# Binder design against an RRM domain-containing protein from the Colletotrichum orchidearum species complex

The binder covered a mostly greasy, aromatic surface on the target. It was built from the loop residues His102, Ser104 and Phe105, the helix residues Ser110, Trp114 and Ser159, and a later stretch with Pro161, Pro162, Val169 and Trp170. Glu133 added an acidic edge. All structures and binding effects described here were computed by a prediction model; none was measured in a laboratory.

Target sequence: MWIRNLPPNVTYNSLLGSIRGMGRVYATHINPPDEAKGHKTAAAKLVFFDLDAAQRFYSMASNPARRFIVQGMVAVVQHNRIKSEACDPGGNLSRALNIKGHPSFVNRRSLLGWFGEFFQYNLDEVVTIMHNEEMGEVRVLFGSYRSQAQAAYMALVRSHPPGQPGSLVWSVRYDHDPCA

Starting design, a 64-residue minibinder: VESEILQLMMPAFHGKEPEEFLRLFARARRRGELSPSFLRFLRRQAEARAKTNPAFAELLRMLN

Predicted structure:
């Protein structure tokens, strides 16, 4: 799916925050306006996990009575080539992670700094659910599952202590994607 | 500094580079930079692993 006529200052938060009731987002990439070519709007590539979700989104955005609006601008949605459509690797995977653990590590600054040592990512939102002396709980919404939430999940799982199920330093799970 | 100690503790669970973990802990403790809650957390980790992981046996001695 290709989206045109986006605000020049569009963010992953504003774009993905305008998508509700469609489905889980597999990948998102925002292209800023190409000022050298006189372009004044941004564009984005959007891939859902499920083909049904992609069809729902296209139908909504193509309907003159509905429209897809991002930051007050009416966006134009086009089909991508079929090879760019999502592969569905599993039903519970998501661009959203819920992370619990010691508050000295399970917090926005520490998690984002640590992830940045391993891979590049784009953020939609980071929500601090709990932060006290004993527990941190954070929800991280990446722009993409592909190579972003998946990479973060794997990094956290690989850091778990071996053979110590009752003494987890932190835990991670895939969480609900607000776009669904 | 507590976050940095936890980040170094991750490879130490697997026996990798435990000396950096222990040096940072010792320095931070001497400087009074570690909260009581963090020290209790590290003690729980050390107690769970001291019998099978030498770095955590050393950590436990430092905490006592």
């Amino acid at each position: 799916m290709w989206i045109r006529n986006l605000p020049p200052n569009v963010t992953y938060n504003s774009l993905l925050g305008s998508i509700r009731g469609m489905g889980r987002v597999y990948a998102t990439h925002i292209n800023p306006p190409d000022e050298a070519k006189g372009h004044k709007t941004a564009a984005a590539k959007l891939v859902f996990f499920d083909l049904d979700a992609a069809q729902r989104f296209y139908s909504m955005a193509s309907n003159p009575a509905r429209r897809f609006i991002v930051q007050g601008m009416v966006a134009v949605v086009q089909h991508n080539r079929i090879k760019s459509e999502a592969c569905d690797p599993g039903g519970n995977l998501s661009r959203a992670l819920n992370i619990k653990g010691h508050p000295s590590f399970v917090n926005r600054r520490s998690l984002l700094g640590w992830f940045g040592e391993f891979f590049q990512y784009n953020l939609d939102e980071v929500v601090t659910i709990m932060h006290n002396e004993e527990m941190g709980e954070v929800r991280v919404l990446f722009g993409s599952y592909r190579s972003q939430a998946q990479a973060a999940y794997m990094a956290l799982v690989r850091s778990h202590p071996p053979g110590q199920p009752g003494s987890l330093v932190w835990s991670v799970r895939y969480d609900h994607d607000p776009c669904a | 500094v507590e976050s940095e100690i936890l980040q170094l503790m991750m490879p130490a669970f697997h026996g990798k580079e435990p000396e950096e973990f222990l040096r940072l802990f010792a320095r931070a403790r001497r400087r009074g930079e570690l909260s009581p809650s963090f020290l209790r957390f590290l003690r729980r980790q050390a107690e769970a692993r001291a019998k099978t992981n030498p770095a955590f046996a050393e950590l436990l001695r430092m905490l006592n």

In the starting design, helix 1 of the binder laid Leu6, Gln7, Met10, Phe13 and His14 over the target, with Glu2 and Ser3 hydrogen-bonded near its beginning. Helix 3 added Ser37, Phe38, Phe41 and Arg49. This design was the first parent.

## Glu2Asn and Ser37Ala

The mutations Glu2Asn and Ser37Ala, made together, were predicted to be strongly unfavorable for binding, so the parent was kept. In the parent, Glu2 hydrogen-bonded to target Ser104, and Ser37 to the backbone of target Glu133. The model could not place the altered binder with confidence, so its new contacts are unknown. Alanine has no hydroxyl to replace the serine's bond, which may have contributed, but the pair cannot be separated.

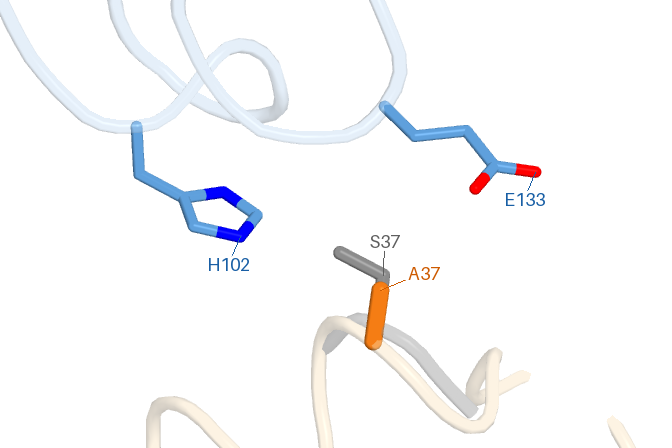
Ser37Ala laid onto the parent's pose, with the old side chain in gray, the new one in orange and target residues His102 and Glu133 in blue. Dashes in these pictures mark polar contacts in a single prediction; the text counts only contacts that most of the models share.

## Glu2Asp and Phe38Ile

With Glu2Asp and Phe38Ile, the modelled interaction lost a great deal of strength against the parent, which stayed in place. Glu2 had bonded to target Ser104, while Phe38, in helix 3, lay against His102 and Ser104. Aspartate keeps the charge on a shorter side chain; isoleucine is still greasy but has no ring. Losing that ring beside His102 may have mattered, though no reliable pose emerged to show it and both positions had changed.

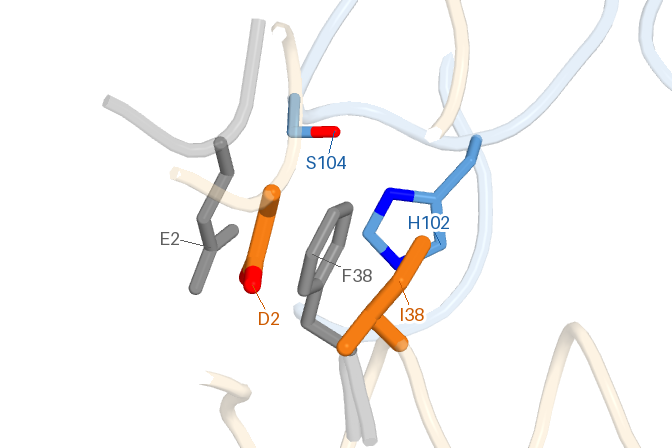
Phe38Ile and Glu2Asp beside target residues His102 and Ser104.

## Phe38Arg and Gln45Met

Phe38Arg and Gln45Met were evaluated together, and the predicted call was clearly unfavorable, by a large margin. The parent was retained. Phe38 had covered target His102 and Ser104, whereas Gln45 had only grazed Ser167 and Val169. Arginine put a positive charge where an aromatic ring had been, a plausible reason for the drop. The binder's position was again too uncertain to read any new contacts.

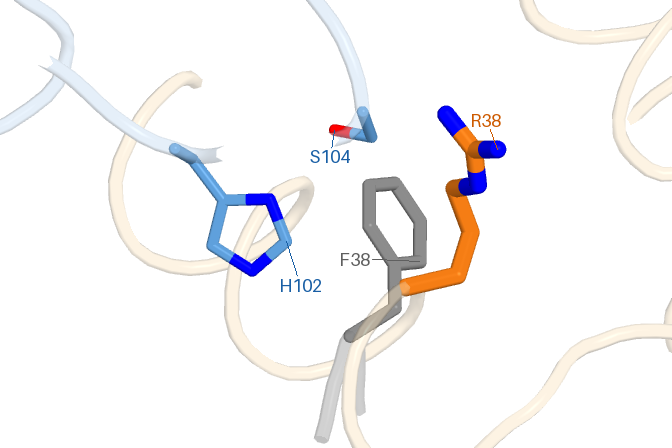
Phe38Arg beside target residues His102 and Ser104.

## Ala48Gln and Arg49Phe

This design carried Ala48Gln and Arg49Phe, and its predicted affinity for the target improved. It became the new parent. Both residues sit in helix 3. Ala48 had made only slight contact with target Gln164 and Ser167; Gln48 hydrogen-bonded to Gln164. Arg49 had rested on Pro161, and Phe49 covered both Pro161 and Gln164. A neutral aromatic probably suits the proline better than a charged chain. Leu6 lost its contact with Ser104, and the two mutations' shares in the gain were not separated.

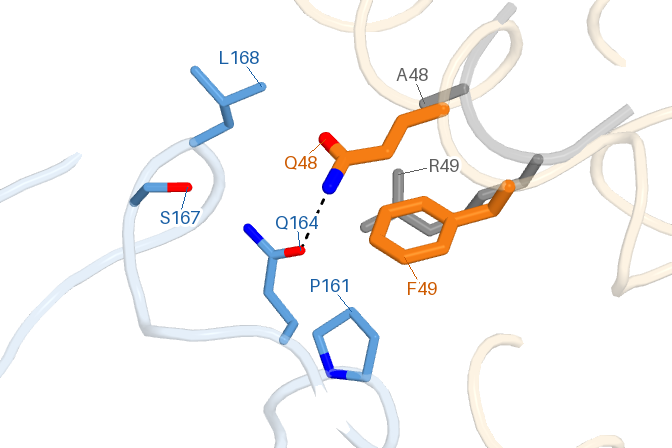
Arg49Phe and Ala48Gln near target residues Pro161, Gln164, Ser167 and Leu168.

## Phe49Arg

With Phe49Arg alone, the predicted affinity of the binder for the target fell sharply, and the parent was kept. Arg49 still touched target Pro161 but no longer reached Gln164, and the neighboring Gln48 lost its hydrogen bond to Gln164. As a single mutation, this tied the loss to position 49, at least with glutamine at 48. The likely reason is that a charged side chain is a poorer partner for this proline-containing patch than phenylalanine.

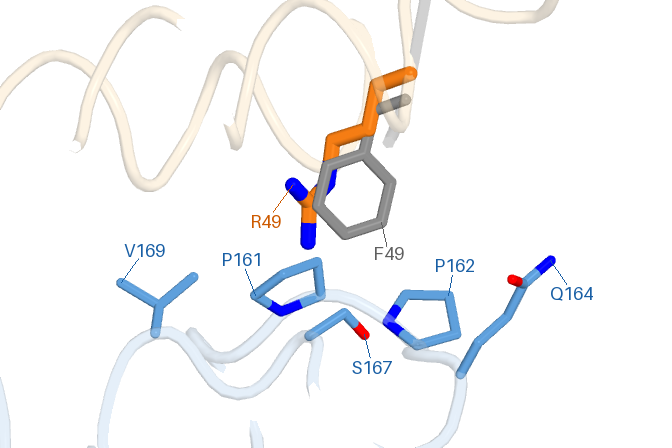
Phe49Arg near target residues Pro161, Pro162, Gln164, Ser167 and Val169.

## Leu6Phe, Ser37Ile and Phe49Tyr

The mutations Leu6Phe, Ser37Ile and Phe49Tyr were together predicted to be strongly unfavorable for binding. The parent did not change. Leu6 had touched target His102 and Phe105, Ser37 had bonded to the backbone of Glu133, and Phe49 had covered Pro161 and Gln164. Isoleucine cannot form the serine's hydrogen bond, one possible cause. With three changes and no dependable pose, the result says little about phenylalanine at 6 or tyrosine at 49.

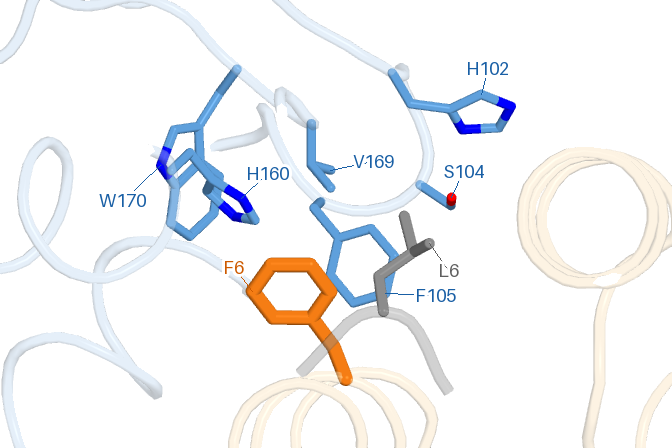
Leu6Phe near target residues His102, Ser104, Phe105, His160, Val169 and Trp170.

## Gln7Val, Phe49Arg and Ala55Val

The interaction predicted for Gln7Val, Phe49Arg and Ala55Val was weaker than the parent's, so the parent remained. Val7 kept Gln7's contacts with target Phe105 and Trp114, and position 55 had no steady contact before or after. Arg49, however, lost Pro161 and only brushed Gln164, in line with the drop seen when Phe49Arg was made alone. Hydrogen bonds from Ser3 and Ser37 also disappeared, while Leu6 regained Ser104 and His14 reached Pro161.

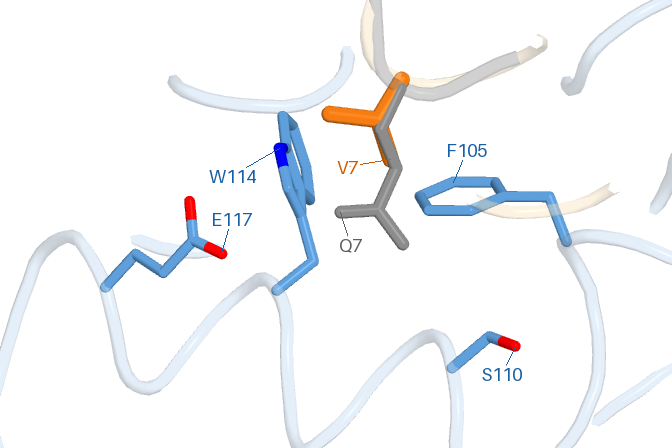
Gln7Val near target residues Phe105, Ser110, Trp114 and Glu117.

## Leu6Tyr

Leu6Tyr was evaluated as a single mutation, and the predicted call was favorable. This design became the parent. Leu6, in helix 1, had touched target His102 and Phe105. Tyr6 kept Phe105, gave up His102, and both contacted and hydrogen-bonded to His160. Tyrosine offers an aromatic ring and a polar hydroxyl, which probably suits this mixed surface. The gain came despite losses elsewhere: Glu2 to Ser104, Met10 to Trp170 and Phe13 to Val169.

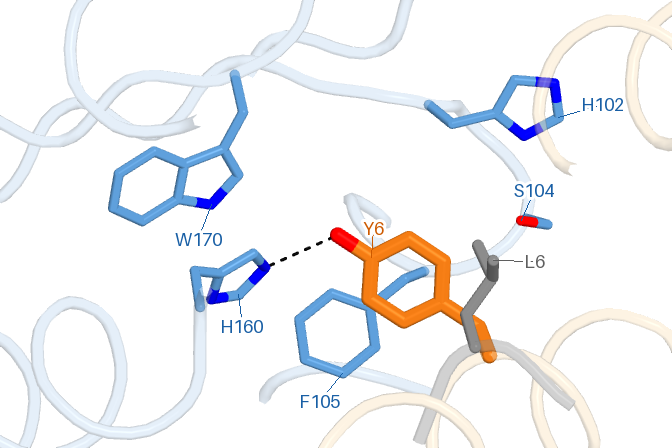
Leu6Tyr near target residues His102, Ser104, Phe105, His160 and Trp170.

## Pro11Arg, Glu19Asp and Gln48Ala

This design combined Pro11Arg, Glu19Asp and Gln48Ala, and its predicted affinity for the target improved again. It became the parent. Positions 11 and 19 had no steady contact in either version. Gln48 had only grazed Pro162, Gly163 and Gln164, and Ala48 still grazed Gln164. The clearer changes were at residues that had not been mutated: Tyr6 exchanged His160 for Trp170 and a hydrogen bond to the backbone of Val169, while Met10 regained Trp170 and lost Ser159. The contacts do not show which mutation was responsible.

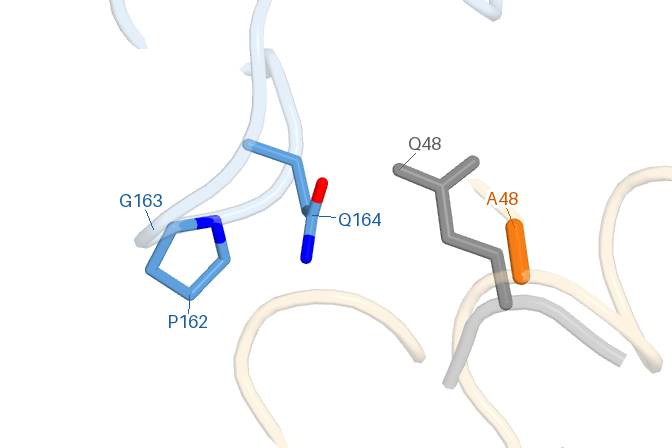
Gln48Ala near target residues Pro162, Gly163 and Gln164.

## Phe41Tyr

With Phe41Tyr, the predicted affinity of the binder for the target fell, and the parent was kept. Phe41, in helix 3, had covered target His102 and Val169. Tyr41 held on to His102 but exchanged its packing against Val169 for a hydrogen bond to that residue's backbone. The extra bond apparently did not make up for the lost greasy contact.

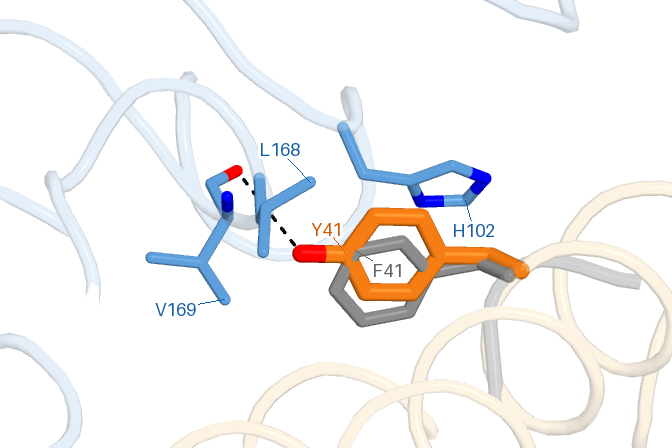
Phe41Tyr near target residues His102, Leu168 and Val169.

## Glu2Gly, Gln7Ser and Phe41Arg

The mutations Glu2Gly, Gln7Ser and Phe41Arg were, as a set, predicted to be strongly unfavorable for binding, leaving the parent in place. Glu2 by now made only marginal contact with target Ser104. Gln7 covered Phe105 and Trp114, and Phe41 covered His102 and Val169. Placing a charged arginine against Val169 is a likely problem, but the model gave no trustworthy pose and the three effects remain mixed.

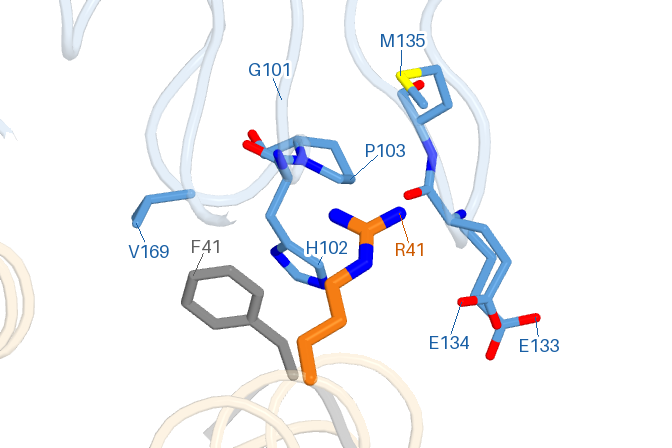
Phe41Arg laid onto the parent's pose, near target residues Gly101, His102, Pro103, Glu133, Glu134, Met135 and Val169.

## Met10Lys and Phe38His

With Met10Lys and Phe38His, the modelled interaction was far weaker than the parent's, and the parent stayed. Met10 had sat among target Phe105, Trp114 and Trp170, and Phe38 against His102 and Ser104. Lysine brought a positive charge into an aromatic pocket that had held a neutral, greasy chain, which may explain part of the loss. Histidine kept a ring at 38 but made it more polar. Neither change was tested alone, and the pose was unreliable.

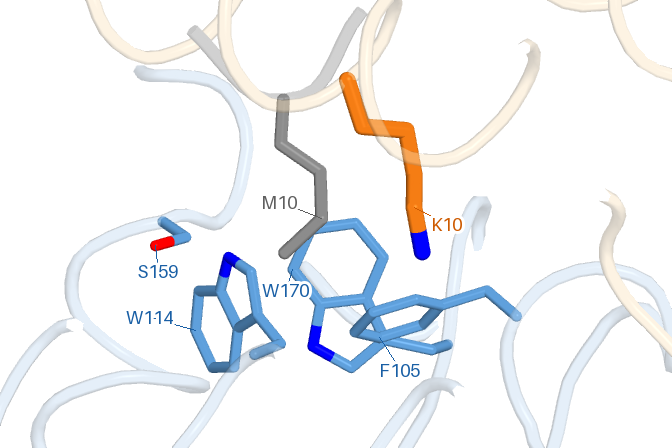
Met10Lys laid onto the parent's pose, near target residues Phe105, Trp114, Ser159 and Trp170.

## Phe38Gln and Phe41Ser

Phe38Gln and Phe41Ser were evaluated together, and the predicted call was heavily unfavorable. The parent was unchanged. These neighbors in helix 3 had covered target His102 from two positions, with Phe38 also touching Ser104 and Phe41 touching Val169. Both replacements are polar and lack a ring, so the loss of greasy surface is a reasonable explanation. No confident arrangement was available to confirm it.

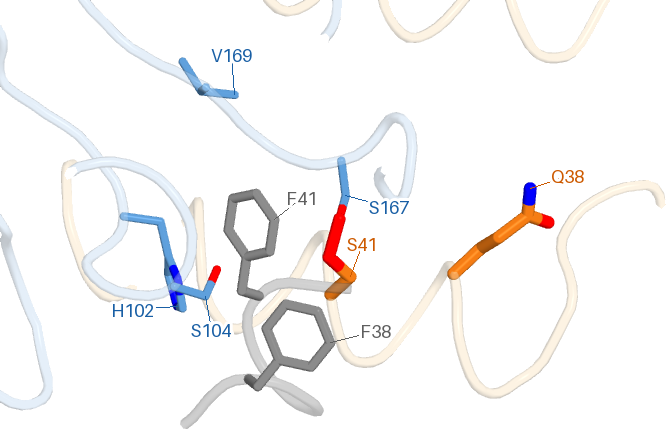
Phe41Ser and Phe38Gln near target residues His102, Ser104, Ser167 and Val169.

## Glu2Arg and Phe13Trp

This design carried Glu2Arg and Phe13Trp, and its predicted affinity for the target worsened greatly. The parent was kept. Glu2 had made only faint contact with target Ser104, while Phe13, in helix 1, touched Pro161, Val169 and Trp170. Tryptophan is aromatic too, but larger, and may not have fitted the same space. The charge reversal at position 2 could also have contributed, and the model could not settle on a pose.

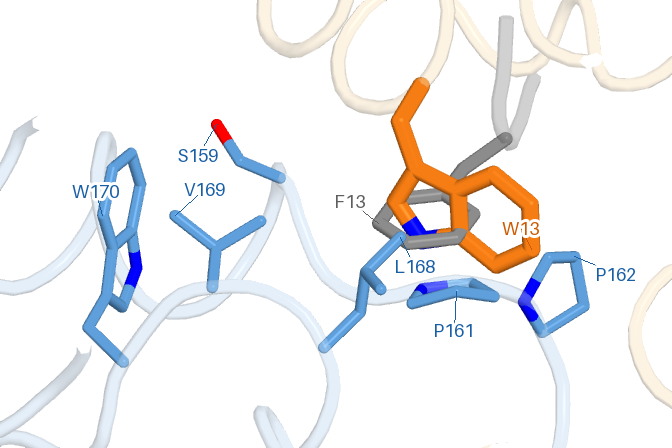
Phe13Trp near target residues Ser159, Pro161, Pro162, Leu168, Val169 and Trp170.

## Gln7Ile, Phe13Tyr and Phe49Arg

With Gln7Ile, Phe13Tyr and Phe49Arg, the predicted affinity of the binder for the target fell, and the parent stayed. Ile7 kept target Phe105 and Trp114, and Tyr13 kept Pro161, Val169 and Trp170. Arg49 held Pro161 but lost Gln164, and Phe41 lost Val169. The charge at position 49 is again the likeliest cause, though the other two mutations were not cleared.

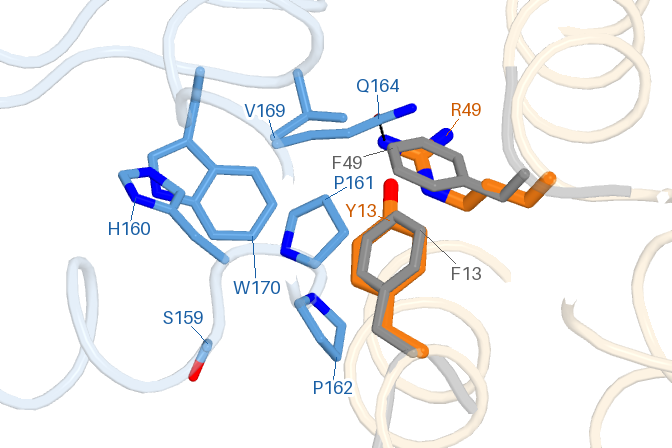
Phe13Tyr and Phe49Arg near target residues Ser159, His160, Pro161, Pro162, Gln164, Val169 and Trp170.

## The best design

The best design was the one that had gained Pro11Arg, Glu19Asp and Gln48Ala. Relative to the start it carried Leu6Tyr, Pro11Arg, Glu19Asp and Arg49Phe, with position 48 back to alanine. It was predicted to bind far better than the starting design, with a confident interface. In it, Ser37 bonded to target His102, Glu133 and Glu134, Arg40 formed a salt bridge with Glu134, and His14 bonded to the backbone of Arg158, Ser159 and His160.

Final sequence: VESEIYQLMMRAFHGKEPDEFLRLFARARRRGELSPSFLRFLRRQAEAFAKTNPAFAELLRMLN

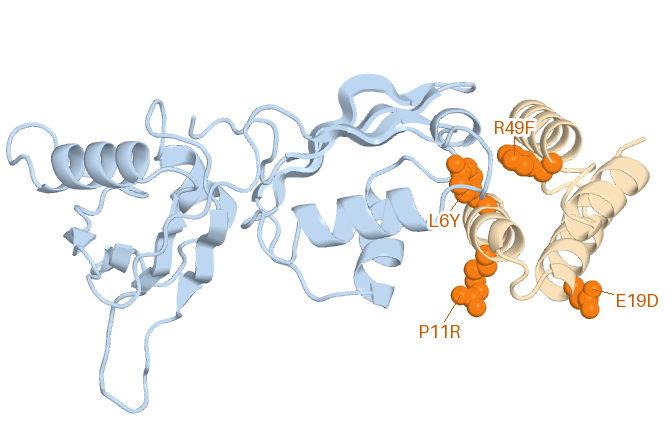
The whole final complex, with the target in pale blue, the binder in pale orange and the side chains that differ from the start as orange spheres.

## What this target wants from a binder

The predictions favor an aromatic, mostly uncharged face. The clearest evidence is at position 49, where phenylalanine suits Pro161 and Gln164 and arginine alone was costly. At position 6, tyrosine improved on leucine by itself, combining a ring with a hydrogen-bonding group. At position 41, phenylalanine is preferred against His102 and Val169; even tyrosine was weaker.

Other lessons are less certain because the mutations came in groups. Phenylalanine at 38 is the safest choice, since designs with isoleucine, arginine, histidine or glutamine there all did much worse. Keeping Met10 and Phe13 is also favored, as is Ser37 for its bonds at the acidic edge. Valine and isoleucine at 7 kept the contacts of glutamine, but only in weaker designs that also carried Arg49. Position 2 remains unresolved.

What to avoid, on these predictions, is a positive charge against the proline and aromatic patches. Arginine looks better placed at 40, where it can meet Glu134.